Engineer: The target is a lipid/polyisoprenoid-binding YceI-like domain-containing protein, or possibly one domain of it: MNTTLTIAPAGTWNLDSVHSRVDFEVSYLAGTFKGHFNEIAAKLTVDDERATLEGTTNVASIDVNEENLSAHLQSPDFFDAEQYPELRFTAEDIGLDGDGKVSVDGELTIKGVTQPVTVTGTVTAPMADPYGTERIGLNLTTKVDRTNFGINWNNPLPSGEPSLANDVTILAELQFVKPGDDS

The starting design is a 71-residue minibinder: LSEAERARLRAEFARLVRELAEEAAEIEDAAEARAYAKRRMEEFIPKIKDDLPHFSGQLFDFAALLQRYDQ

Backbone model:
Amino acid sequence: MNTTLTIAPAGTWNLDSVHSRVDFEVSYLAGTFKGHFNEIAAKLTVDDERATLEGTTNVASIDVNEENLSAHLQSPDFFDAEQYPELRFTAEDIGLDGDGKVSVDGELTIKGVTQPVTVTGTVTAPMADPYGTERIGLNLTTKVDRTNFGINWNNPLPSGEPSLANDVTILAELQFVKPGDDS
Amino acid sequence: LSEAERARLRAEFARLVRELAEEAAEIEDAAEARAYAKRRMEEFIPKIKDDLPHFSGQLFDFAALLQRYDQ
């Protein structure tokens, strides 16, 4: 067991959903197509030796800033939200690699399929907000192949190449707060 | 819709997106450009709403256009 320093002080850390976001990016034609999920939940649990992260997004909250495509992405050709209403991520044994960097192996479930993923990112030093509540930022990124989750839709170009790339970058900018108990 | 009707509507949708790209580029305020493009598309969507899987590519094209005016 090669433990590093933990990513945050021990305790249960709750998501501040107002100051958190989960985005995705994928190459479309010659550019980058972007989206996000408006409804997210997560919990970070830290003890003296390890940290555990659990997170979900509500697929119905997917938003690409155009309502017709946002709704259509919930269909069976994409996320199939009626059958699989949430994306889910879990990771255990999250530790620092140094200088606030994190690298962790976790599991991502999309469309009922669970795949191992490696997630990298950063964690901020704990701070007190204006009300004295402890707060950390956890910024994570991973790249996944959407076809490994059964999201296979494409519109091939005349060259035969896909218009929408298989690799999707998922970016999570999360703020966690520790419930106050000393007043 | 028949496949011939779908093909015609795909071509119409593609032309609309190209027209909106040009027209929105002439509007200096990004929020106005975005709102203009959305209003024009709202007139078209009813023609295809019950048949969206056959228009996914054009929906991506339009959404990508709108994303140019985000931030």

Where does it sit?

Analyst: Mainly its third helix lies against target aromatics Y28, F33, F78 and W153, the helical L69 and H72, and a polar loop bearing N65 and E66. Structures and outcomes here are computed, not measured, with each change judged by a prediction model's assessment of the interface.

Engineer: Take binder substitutions A to E at position 11, G to A at 57 and F to Y at 62. A11 has no steady contact, G57's backbone hydrogen-bonds to target Y28, and F62 lies against target E66.

Analyst: Predicted affinity is higher, so this becomes the baseline. A57 touches target W153 and N155, Y62 still meets E66, and E11 stays clear. Alanine may fill a small gap and steady the helix, though its effect isn't isolated.

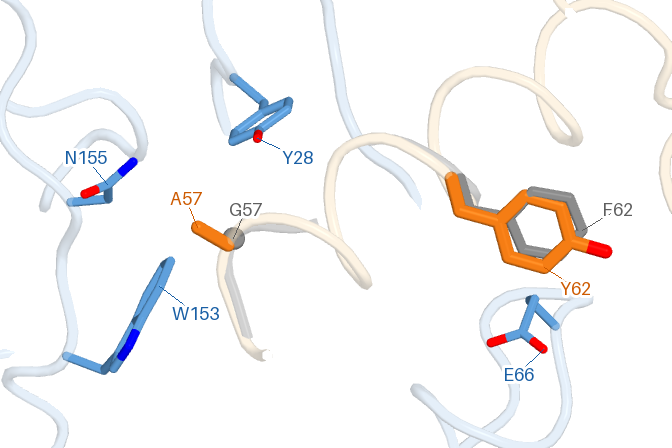
G to A at 57 and F to Y at 62 near target Y28, E66, W153 and N155, with old side chains gray, new ones orange and target residues blue. In every panel, a dashed line is a polar contact in that particular model; some don't hold up in repeat predictions, and the text doesn't count them.

Engineer: What about A to Y at position 57, Y to N at 62 and A to W at 63? Besides the contacts just described, A63 nestles against target F33, E66 and L69.

Analyst: Computed binding drops sharply, and the model cannot place the binder reliably. Large rings may not fit where the alanines sit.

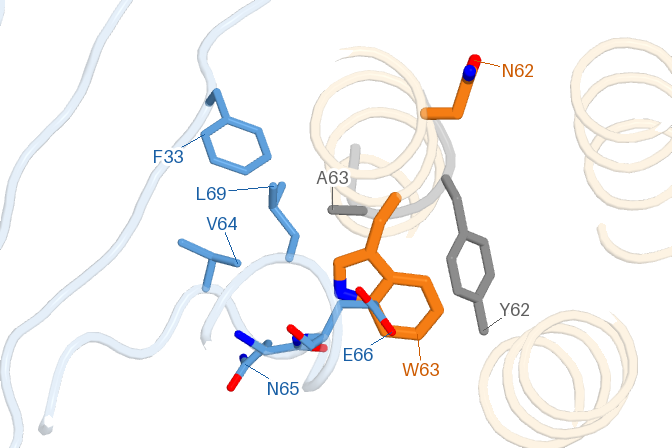
A to W at 63 and Y to N at 62, overlaid on the baseline pose near target F33, E66 and L69.

Engineer: And K to Y at position 49, which grazes target N68, with Y to S at 62, beside target E66?

Analyst: That design is much less likely to bind, by the model, and its placement is uncertain. Losing the ring at 62 could matter, but either substitution may be responsible.

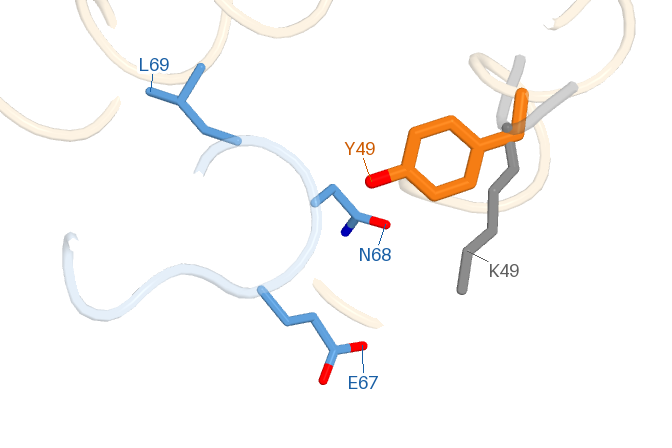
K to Y at 49, overlaid on the baseline pose near target E67, N68 and L69.

Engineer: Consider R to T at position 34, F to V at 60 and A to Y at 63. R34 hydrogen-bonds to target N65's backbone, F60 contacts target Y28, F33, L69, F78, W153 and L164, and A63 adjoins F33.

Analyst: These are predicted to be very damaging, leaving no dependable pose. Valine probably underfills the hydrophobic pocket, while tyrosine may crowd its edge.

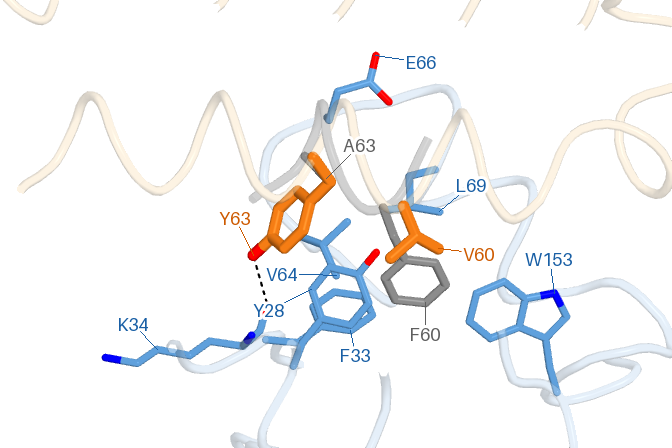
F to V at 60 and A to Y at 63 among target Y28, F33, L69 and W153.

Engineer: How about P to D at position 53 and L to S at 66, which rest on target H72 and E66 respectively?

Analyst: The pair is predicted to be tolerated, scarcely changing anything, and the baseline stays. S66 hydrogen-bonds to target N65's backbone, but binder R34 loses that bond and D53 nears the like-charged target D77. Gains and losses may cancel.

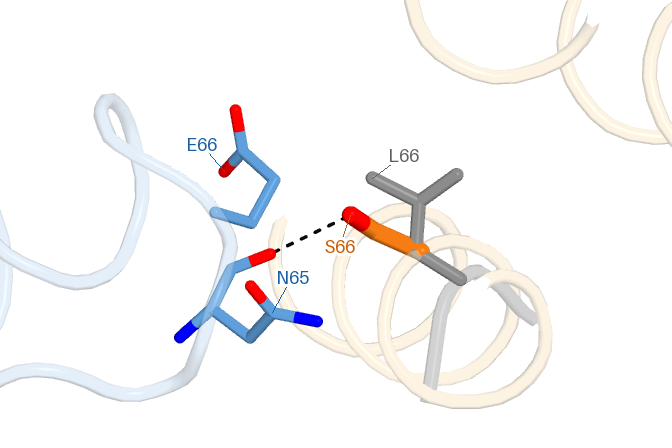
L to S at 66 beside target N65 and E66.

Engineer: Suppose we take L to G at position 59 and D to P at 61. L59 touches target L69 and H72, and D61 hydrogen-bonds to target Y28.

Analyst: Predicted affinity is far lower, with no trustworthy pose. Both replacements tend to destabilize helices, and neither can supply the old side-chain contacts.

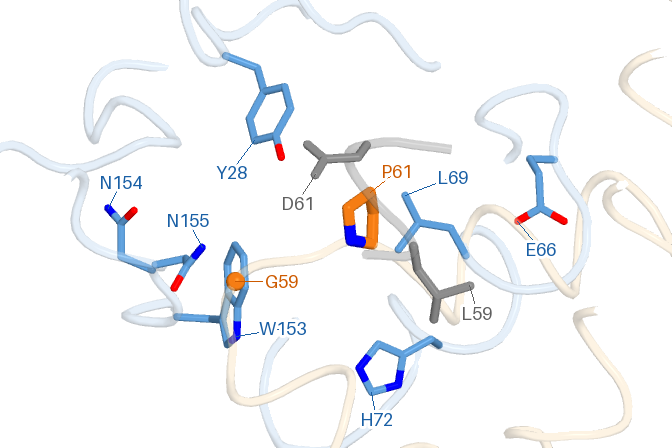
D to P at 61 and L to G at 59, overlaid on the baseline pose near target Y28, L69 and H72.

Engineer: What of L to R at position 52, F to Y at 60 and A to L at 63? L52 leans on target H72, F60 fills the pocket, and A63 borders it.

Analyst: Computed binding falls steeply, and no convincing complex emerges. A buried hydroxyl at 60 or extra bulk at 63 could be costly, as could the charge at 52.

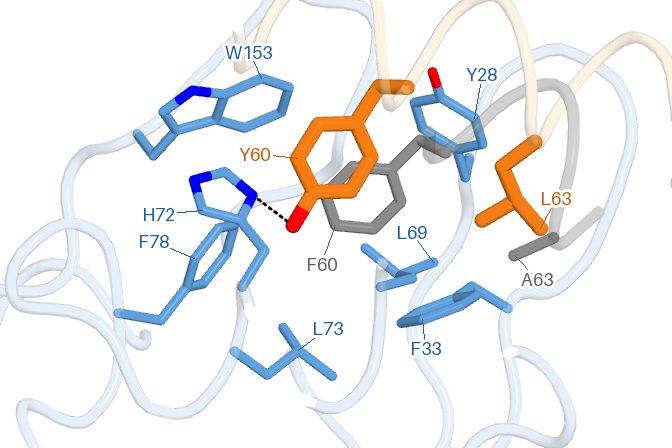
F to Y at 60 and A to L at 63 among target Y28, F33, L69 and F78.

Engineer: Take I to S at position 45 and S to E at 56. I45 contacts target N68, while S56 hydrogen-bonds to target H72 and touches W153.

Analyst: By the model, this is less likely to bind. E56 hydrogen-bonds to both H72 and W153 but brings negative charge near target D77, and S45 hardly reaches N68. Repulsion and lost packing may outweigh the added bond.

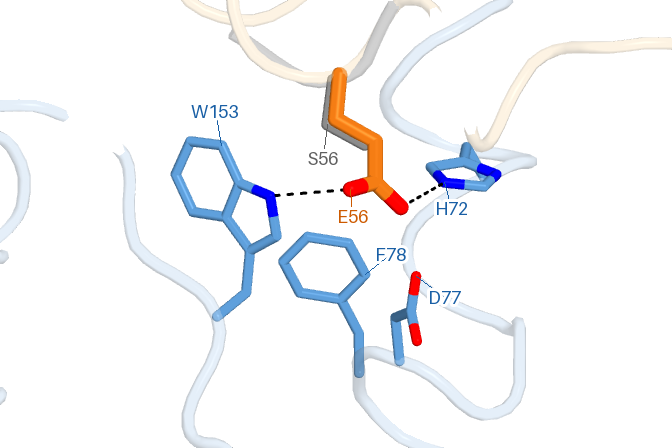
S to E at 56 near target H72, D77, F78 and W153.

Engineer: And L to F at position 59, D to E at 61 and A to Y at 64? L59 meets target L69 and H72, while D61 and A64 both engage target Y28.

Analyst: Predicted affinity is lower. E61 still bonds to Y28 and Y64 spreads across target Y28, L29 and F33, but F59 trades H72 for N68, and binder L52 and A63 lose contacts. The larger side chains may shift the helix.

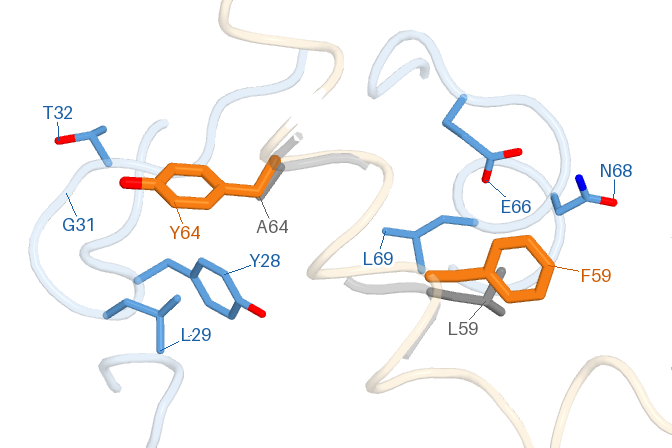
L to F at 59 and A to Y at 64 near target Y28, L29, N68 and L69.

Engineer: What happens with S to L at position 56 and D to K at 61, which hydrogen-bond to target H72 and Y28 respectively?

Analyst: Computed binding goes down heavily, and the pose is unresolved. Leucine cannot make serine's bond and lysine cannot accept one as aspartate does, so two polar anchors may be gone.

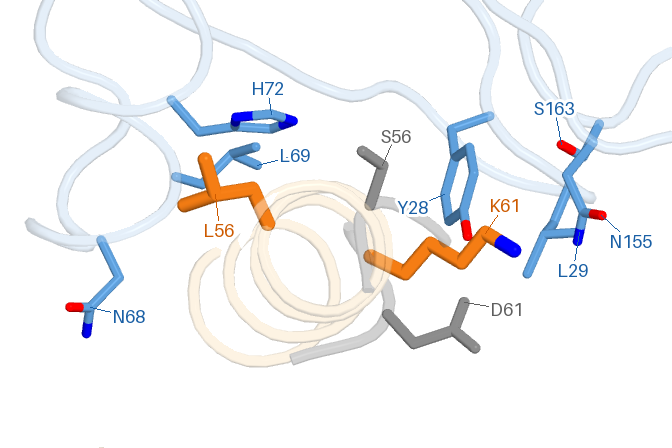
S to L at 56 and D to K at 61, overlaid on the baseline pose near target Y28, H72 and N155.

Engineer: Consider I to V at position 45, L to F at 59 and A to N at 63. I45 touches target N68, and the other two flank target L69.

Analyst: The model makes binding far less likely and settles on no clear arrangement. F59 retained a pose earlier, so suspicion falls on crowding at 63, without clearing the others.

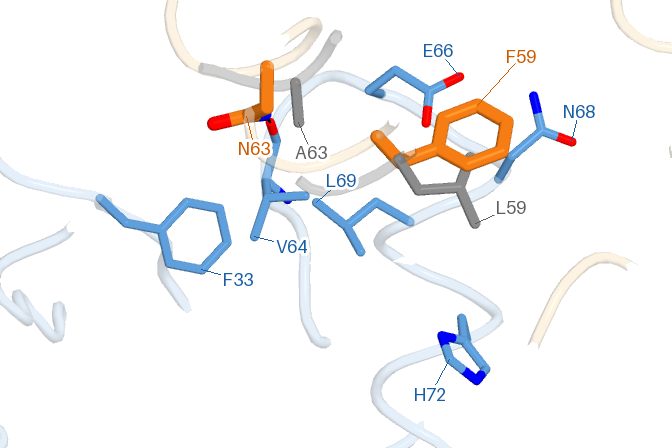
A to N at 63 and L to F at 59 near target F33, E66, L69 and H72.

Engineer: How about L to M at position 1, which has no steady contact, and S to T at 56, which meets target H72 and W153?

Analyst: This is predicted to be advantageous and becomes the baseline. T56 keeps the H72 hydrogen bond and packs against target H72, F78 and W153, though binder L59 loses H72 and A64 loosens from Y28. With M1 still uninvolved, threonine's extra methyl is the likelier explanation.

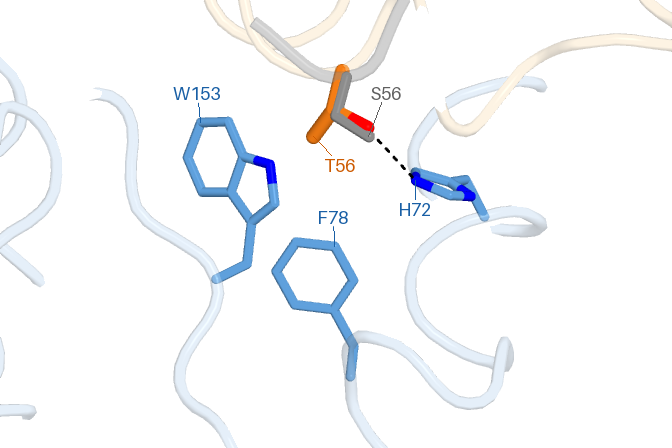
S to T at 56 beside target H72, F78 and W153.

Engineer: Now T to M at position 56, amid those contacts, and Q to I at 67. Q67 touches target F33 and K34 and hydrogen-bonds to the backbones of K34 and V64.

Analyst: Predicted affinity is much lower. M56 keeps its packing partners and I67 keeps F33, but both positions lose their hydrogen bonds. Hydrophobic contact alone seems insufficient.

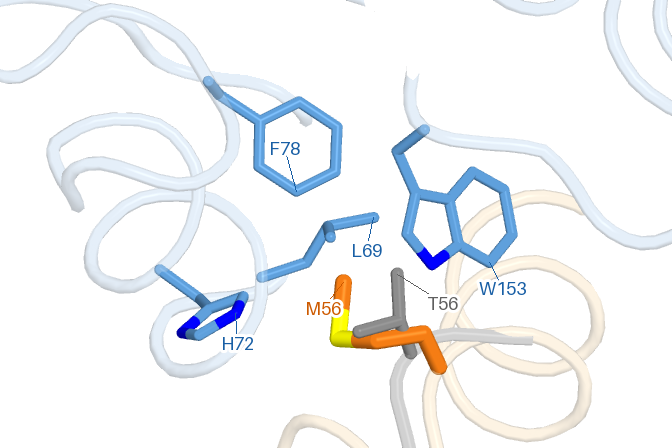
T to M at 56 near target L69, H72, F78 and W153.

Engineer: What about R to Y at position 34, K to Y at 49 and L to P at 66? R34 bonds to target N65, K49 has no steady partner, and L66 contacts target E66.

Analyst: Computed binding declines greatly. Y34 and P66 make no lasting contact, Y49 only brushes target N68, and binder A63 and Q67 both lose target F33. Proline plausibly distorts that end of the helix.

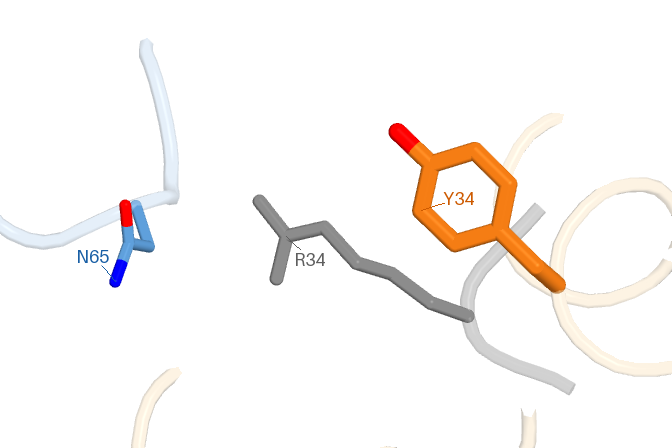
R to Y at 34 near target N65.

Engineer: And R to Q at position 34, F to K at 60 and A to Q at 64? R34 holds target N65, F60 occupies the pocket, and A64 skims target Y28 and F33.

Analyst: The combination is predicted to be severely damaging, with no credible placement. Burying lysine's charge among hydrophobic residues is a likely contributor.

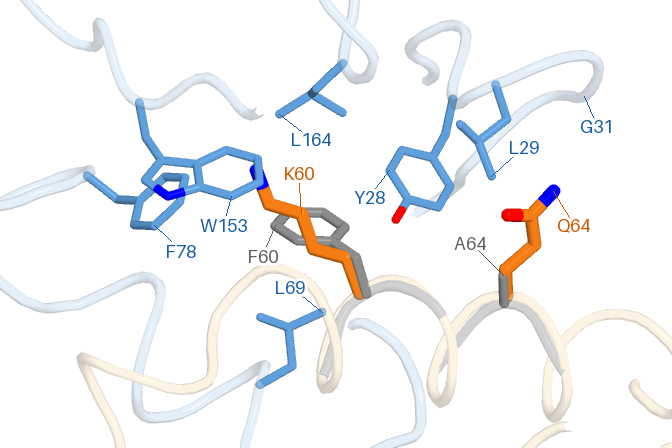
F to K at 60 and A to Q at 64, overlaid on the baseline pose near target Y28, F78 and W153.

Engineer: Take L to D at position 59, F to S at 60 and Y to F at 62, which contact target L69, the pocket and E66 respectively.

Analyst: Binding is much less likely, by the model, and the pose is in doubt. F62 was in the starting design, so stripping the hydrophobic pair at 59 and 60 probably matters more.

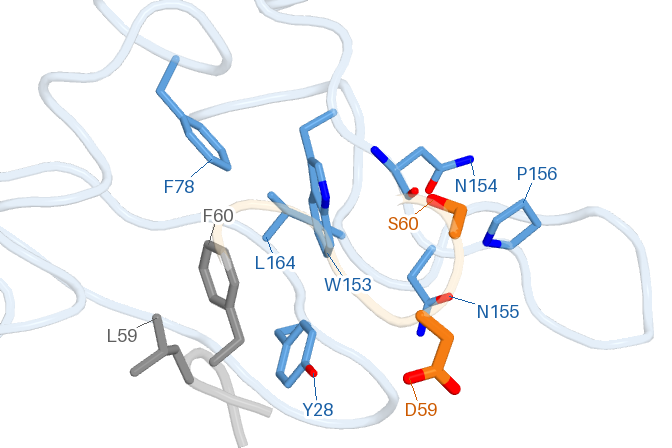
F to S at 60 and L to D at 59, overlaid on the baseline pose near target Y28, F78, W153 and L164.

Engineer: Which design comes out best overall?

Analyst: The baseline carrying M1, E11, T56, A57 and Y62. It is far more likely to bind than the start, by the model, and its interface is confidently predicted: MSEAERARLREEFARLVRELAEEAAEIEDAAEARAYAKRRMEEFIPKIKDDLPHFTAQLFDYAALLQRYDQ

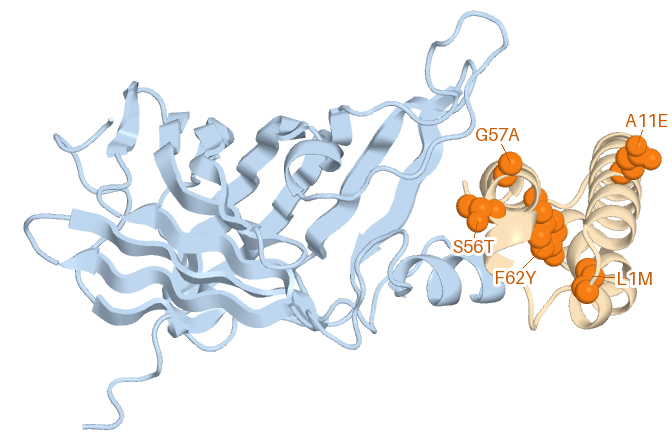
The final complex, with the target pale blue, the binder pale orange and side chains differing from the start as orange spheres.

Engineer: So what does this target want from a binder?

Analyst: The predictions favor phenylalanine at binder position 60 in the hydrophobic pocket, supported by leucine at 59, alanines at 57 and 63, and an aromatic ring at 62. Around that core they favor hydrogen bonders: a small hydroxyl side chain, preferably threonine, at 56 for target H72, D61 for target Y28, Q67 for the target backbone, and R34 and D70 for target N65. Positions 53 and 66 appear more forgiving.

They disfavor bulk at 63, charge in the pocket, helix breakers in the third helix, and hydrophobic replacements for the polar anchors. Because the substitutions came in groups, each individual preference remains an inference.